# Minibinder mutants against chorismate mutase

The target is chorismate mutase: MAIPAMSNTSLKMRALRGATTASANTAAAMTEAVDELLDALISNNGLQGDQVLSATFSVTADLDAMFPASLARRRPGWDGVALLDCQQMRVQGDLPRCIRVLVQAQMPAEQTLHHPYLRDTQRLRPDRSSHN

The starting binder is: SSARARELLREARVLLAEAKRRAPGKSEGFRASVRELDRSISALEGADDPSVDKAETIVDILEIMADN

Computed backbone of the complex, before any changes:
């Protein structure tokens, strides 16, 4: 049954994931890591701030220098985005100094989504392995 | 310009002094950040032609820390 959606819109709410690591538990190191991750999310997906509904960050317990949401809030067009910072659950063997993000945004229904897993986090997603 | 960088460094010193006052009640990462920024500001203050971009970055980070 190939009935078009009743709304027949080209846009729908989509979710983007991403992760990275900070080189140290400092404001400067976390700023560098989060800015790089958000740059990748934005550039790889052609994302405009007015498309973004929300972004949720989680950080491992070894990162407490600043709130990643404070960095996201300052980006062009992101002043209206709902932002939340969370503590990542402590799990044995977890990746140190890890920052994760979940972004909900209105995007074209058929757009291929790109989920950047940067620095040491590529190994967390075997289905996203970097082939040499 | 050099004059602009020195203006930013003066602003950074004001923000850093406030961050130092708050630091005992903050996290280890916050305290480590204050120490690192202090060294960065000192290095730029001693430079013949301090970078405006680096000074702006320092002020931005300090302003974010002040809001948190």
């Amino acid at each position: 049954m190939a009935i078009p959606a009743m709304s027949n819109t080209s846009l729908k709410m989509r979710a983007l994931r991403g992760a990275t690591t900070a080189s140290a538990n400092t404001a400067a190191a976390m700023t560098e890591a989060v800015d790089e991750l958000l740059d990748a999310l934005i550039s790889n997906n052609g994302l405009q701030g007015d498309q973004v509904l929300s972004a949720t960050f989680s950080v491992t317990a070894d990162l407490d220098a600043m709130f990643p949401a404070s960095l996201a809030r300052r980006r062009p067009g992101w002043d209206g985005v709902a932002l939340l910072d969370c503590q990542q659950m402590r799990v044995q063997g977890d990746l140190p100094r890890c920052i994760r993000v979940l972004v909900q945004a209105q995007m074209p229904a058929e757009q291929t989504l790109h989920h950047p897993y940067l620095r040491d986090t590529q190994r967390l997603r075997p289905d996203r392995s970097s082939h040499n | 310009s050099s004059a602009r960088a020195r203006e930013l460094l003066r602003e950074a010193r004001v923000l850093l002094a406030e961050a130092k006052r708050r630091a005992p009640g903050k996290s280890e990462g916050f305290r480590a950040s204050v120490r690192e920024l202090d060294r960065s500001i000192s290095a730029l203050e001693g430079a013949d032609d301090p970078s405006v971009d680096k000074a702006e970055t320092i002020v931005d980070i300090l302003e974010i820390m002040a809001d948190n």

Every structure and binding outcome here comes from computation rather than experiment.

## Asp67→Glu/Asn68→Gln

If Asp67→Glu/Asn68→Gln were the only difference from the starting binder, would binding remain the same?

Prediction: No, it would increase. Asp67, in the binder's third helix, has no lasting contact, whereas the longer Glu67 forms salt bridges with target Arg73 and Arg74. At the binder's end, Gln68 keeps a hydrogen bond to target Ser70, trades packing against Phe67 for a bond to its backbone, and rests against Met66. Either mutation could be responsible. This mutant becomes the template, the best design so far and the basis for further mutations.

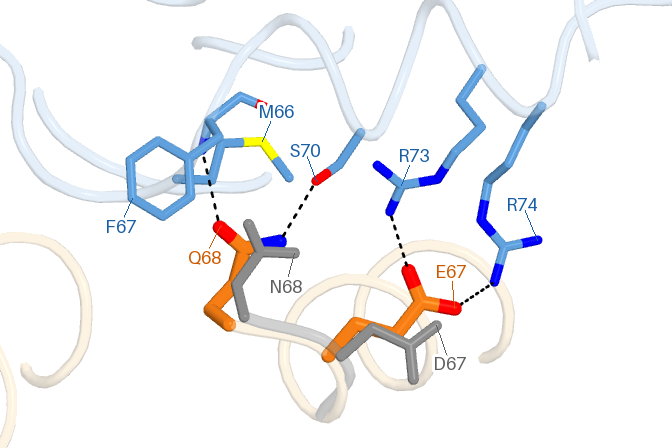
Asp67→Glu/Asn68→Gln, with old side chains gray, new ones orange, and target Met66, Phe67, Ser70, Arg73 and Arg74 blue. Only one of the repeated predictions is pictured each time, with dashes for its possible hydrogen bonds; a bond that most other predictions lack is treated as absent in the text.

## Ile64→Trp

What is the expected binding outcome of Ile64→Trp?

Prediction: Probably greatly diminished binding. Ile64, in the third helix, nestles against target Met66, Leu71 and Arg74. Tryptophan keeps Met66 and hydrogen-bonds to Ser70, but loses Leu71 and Arg74, while binder Gln68 loses its contacts. The large ring seems to fit poorly.

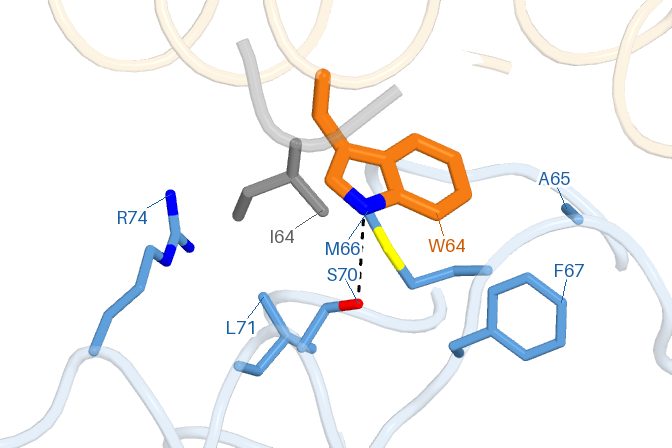
Ile64→Trp with target Met66, Ser70, Leu71 and Arg74.

## Ser33→Tyr

Does the Ser33→Tyr mutant bind less well than the template?

Prediction: Yes, far less well. Ser33, in the second helix, lies against target Thr26 and Ala27 and hydrogen-bonds to the Ala27 backbone. The mutant cannot be placed reliably on the target. So close an approach probably leaves no room for a ring.

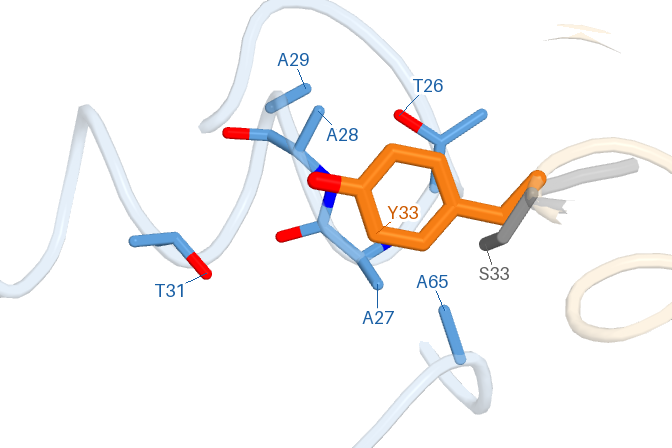
Ser33→Tyr overlaid on the template's pose, with target Thr26, Ala27 and Ala28.

## Asp60→Met

Does Asp60→Met disrupt association with the target?

Prediction: No, association is promoted. Asp60, in the third helix, only grazes target Arg74, while methionine packs against both Leu71 and Arg74. Binder Ile64 gains contact with target Ser70, and binder Gln68 exchanges target Met66 and Ser70 for a hydrogen bond to the Ala65 backbone. An uncharged side chain of modest size may suit this partly nonpolar patch better than a carboxylate. The mutant becomes the template.

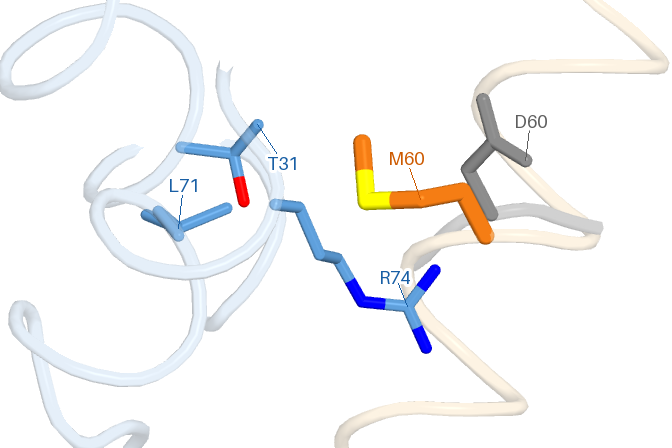
Asp60→Met with target Thr31, Leu71 and Arg74.

## Glu36→Ser

What's the binding verdict on Glu36→Ser?

Prediction: Indifferent, with no real change. Glu36, in the second helix, leans on target Thr26 and hydrogen-bonds to it. Serine merely brushes Thr26 and Ala28, which suggests that the bond adds little. The template keeps Glu36.

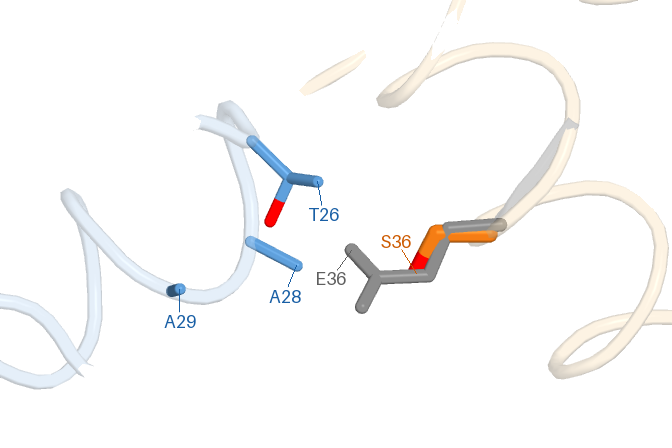
Glu36→Ser with target Thr26, Ala28 and Ala29.

## Ile61→Leu

If Ile61→Leu were the only difference from the template, would binding remain the same?

Prediction: No, it would decrease. Ile61, in the third helix, covers target Ala27, Ala28 and Thr31, and leucine loses Ala27. Binder Glu36 and Met60 also release target Thr26 and Leu71 respectively, although binder Gln68 regains target Met66 and Ser70. The two side chains are isomers, so the position of the branch probably matters.

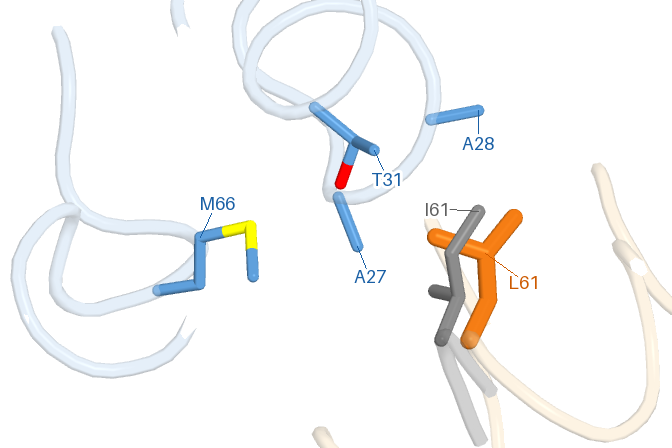
Ile61→Leu with target Ala27, Ala28, Thr31 and Met66.

## Arg35→Pro

What is the expected binding outcome of Arg35→Pro?

Prediction: Probably improved binding. Neither residue makes a lasting target contact from this second-helix position. Binder Ser33 stops packing against target Thr26 and Ala27 but keeps its hydrogen bond. The contacts do not explain the gain, and proline usually strains a helix. The mutant becomes the template.

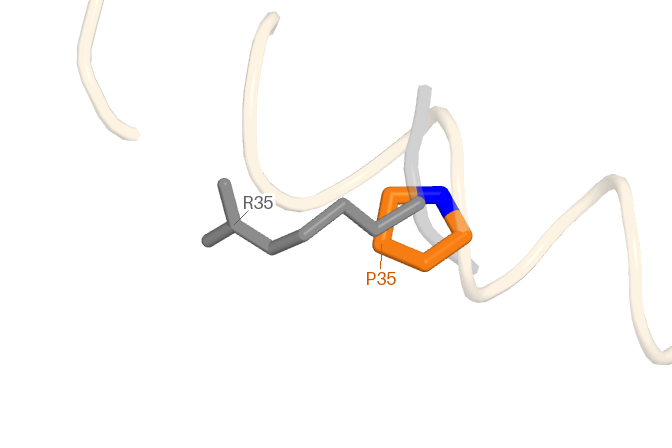
Arg35→Pro, with no target residue near enough to draw.

## Leu37→Arg

Does the Leu37→Arg mutant bind less well than the template?

Prediction: Yes, less well. Both residues only skim target Ala28 from the second helix. Binder Glu36 loses its hold on target Thr26, but Glu36→Ser tolerates a similar loss, so the cause remains unclear.

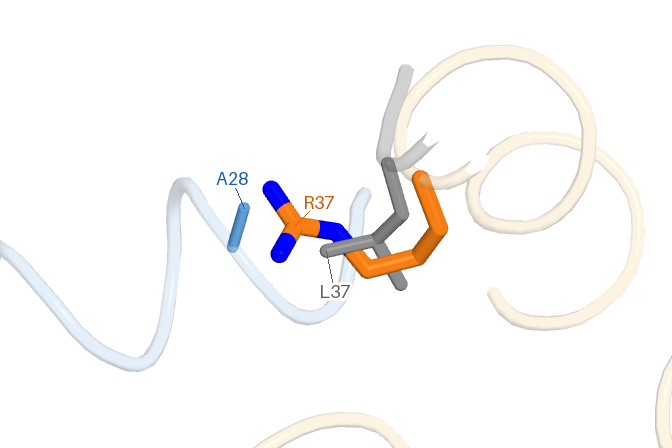
Leu37→Arg with target Ala28.

## Glu28→Tyr/Gly29→Tyr

Does Glu28→Tyr/Gly29→Tyr disrupt association with the target?

Prediction: Yes, severely. At the start of the second helix, Glu28 lightly touches target Asn25 and Asp64, and the binder's Gly29 backbone hydrogen-bonds to Asp64. The mutant has no dependable bound arrangement. Crowding at position 29 is plausible, but this pair cannot separate the two mutations.

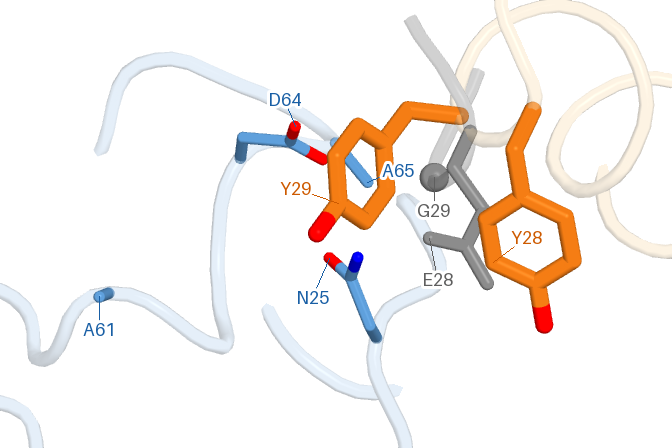
Glu28→Tyr/Gly29→Tyr with target Asn25, Ala61, Asp64 and Ala65.

## Met60→Trp

What's the binding verdict on Met60→Trp?

Prediction: Unfavorable, with much weaker binding. Methionine's packing against target Leu71 and Arg74 gives way to a glancing touch on Arg74. The rigid indole is probably too bulky for this spot.

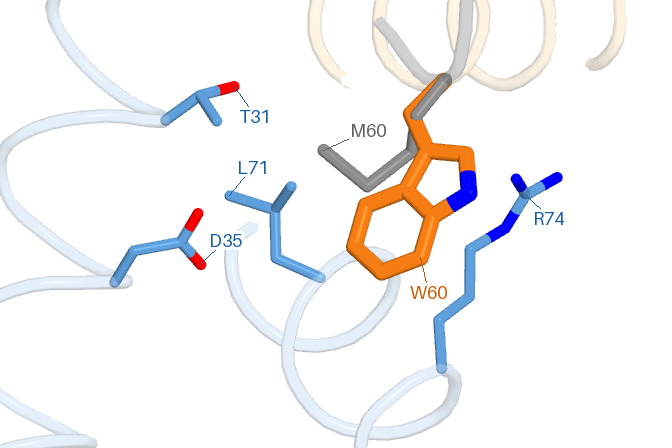
Met60→Trp with target Thr31, Asp35, Leu71 and Arg74.

## Ala32→Glu/Ala43→Glu

If Ala32→Glu/Ala43→Glu were the only difference from the template, would binding remain the same?

Prediction: Yes, about the same. Both sites lie in the second helix. With either residue, position 32 hardly reaches target Asn25 and Thr26, and position 43 has no regular partner. The new charges probably stay in water. Neither is carried forward.

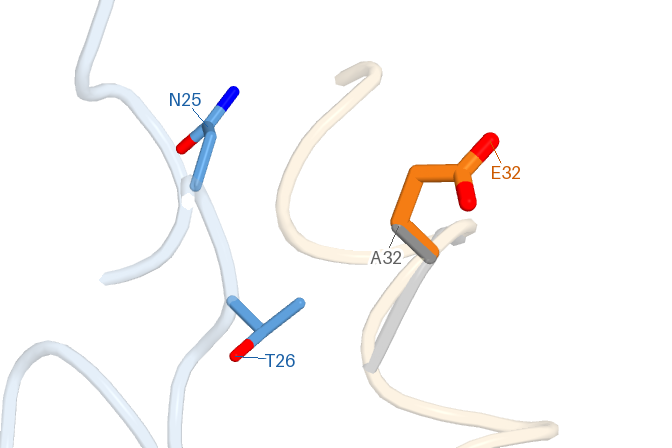
Ala32→Glu with target Asn25 and Thr26.

## Met60→Thr

What is the expected binding outcome of Met60→Thr?

Prediction: Probably unchanged binding. Threonine gives up the packing against target Leu71 and only grazes Arg74. Methionine's advantage over aspartate may therefore owe more to removing the charge than to adding contacts. The template keeps Met60.

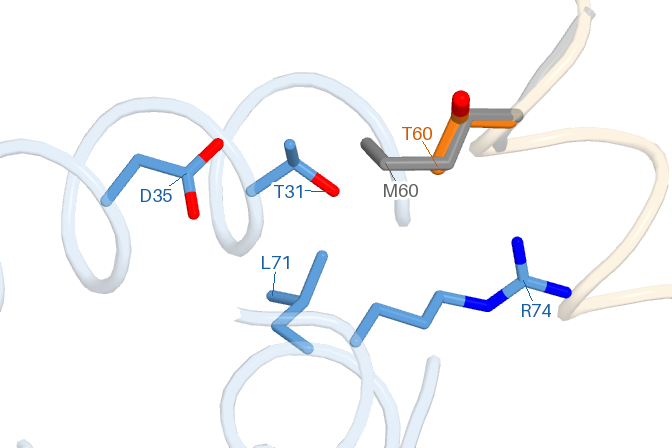
Met60→Thr with target Thr31, Asp35, Leu71 and Arg74.

## Glu36→Asn

Does the Glu36→Asn mutant bind less well than the template?

Prediction: No, about as well. Like serine, asparagine drops the hydrogen bond to target Thr26 and makes only faint contact with Thr26 and Ala28. The bond again looks dispensable, and the template is unchanged.

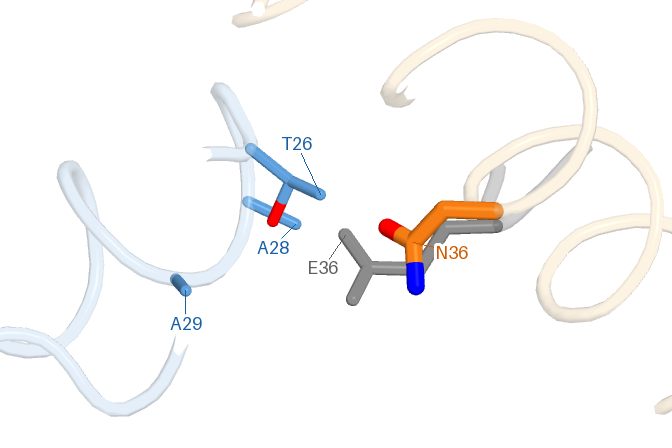
Glu36→Asn with target Thr26, Ala28 and Ala29.

## Gly29→Trp

Does Gly29→Trp disrupt association with the target?

Prediction: Yes, association is badly disrupted. Glycine's backbone hydrogen-bonds to target Asp64, whereas the mutant finds no convincing placement. Having no side chain probably lets glycine approach closely, which would also fit the Glu28→Tyr/Gly29→Tyr result.

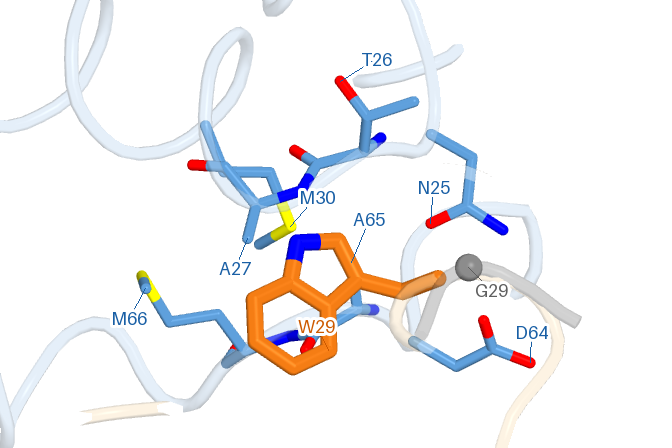
Gly29→Trp overlaid on the template's pose, with target Asn25, Ala27, Met30 and Asp64.

## Ala43→Glu

What's the binding verdict on Ala43→Glu alone?

Prediction: Indifferent, with no real change. Neither residue engages the target steadily, just as in the double mutant. The template keeps Ala43.

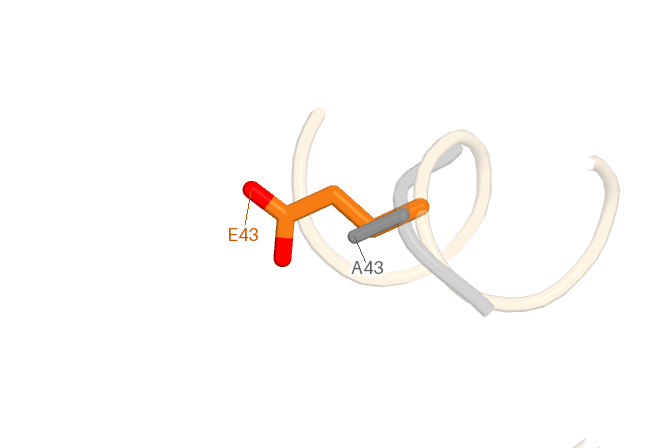
Ala43→Glu, with no target residue near enough to draw.

## Ile64→Met

If Ile64→Met were the only difference from the template, would binding remain the same?

Prediction: No, it would decrease. Both residues lie against target Met66, Ser70, Leu71 and Arg74, so the contacts alone give no explanation. Compact, branched isoleucine may fit more snugly than flexible methionine or bulky tryptophan.

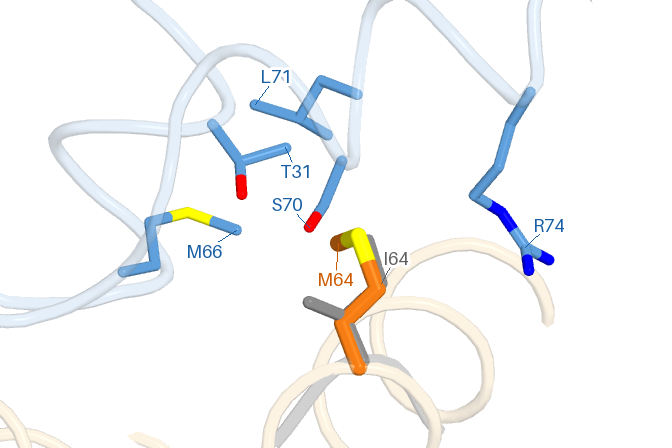
Ile64→Met with target Thr31, Met66, Ser70, Leu71 and Arg74.

## Arg35→Pro/Asp60→Met/Asp67→Glu/Asn68→Gln

The best design overall carries these mutations. Its interface is modelled with confidence, and it is predicted to bind far better than the starting binder.

Its sequence is: SSARARELLREARVLLAEAKRRAPGKSEGFRASVPELDRSISALEGADDPSVDKAETIVMILEIMAEQ

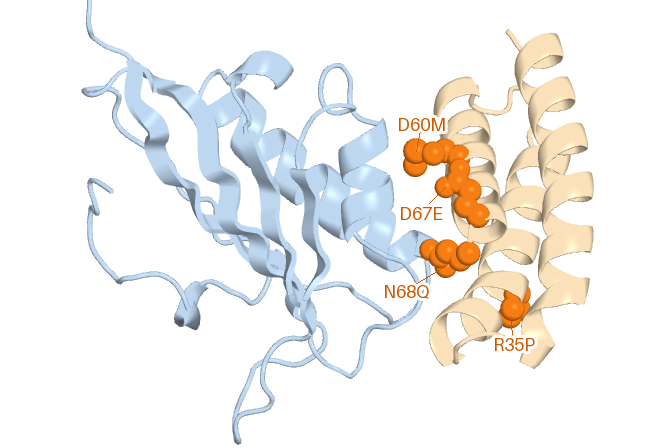
The final complex, with the target pale blue, the binder pale orange and side chains that differ from the start as orange spheres.

## What does this target want from a binder?

On the binder's third helix, the predictions favor isoleucine at 61, against target Ala27, Ala28 and Thr31, and at 64, against target Met66, Ser70, Leu71 and Arg74. Binder position 60 prefers uncharged methionine or threonine. Binder Glu63 pairs with target Arg74, and binder Glu67, favored together with Gln68, reaches both target Arg73 and Arg74.

Small binder residues supply hydrogen bonds: Ser27 and Gly29 to target Asp64, and Ser33 to target Ala27. Binder positions 32, 36 and 43 tolerate the polar replacements tried, while Pro35 is favored for unclear reasons.

The predictions argue against large aromatic rings at binder positions 29, 33, 60 and 64, against arginine at 37, and even against the conservative choices of leucine at 61 and methionine at 64.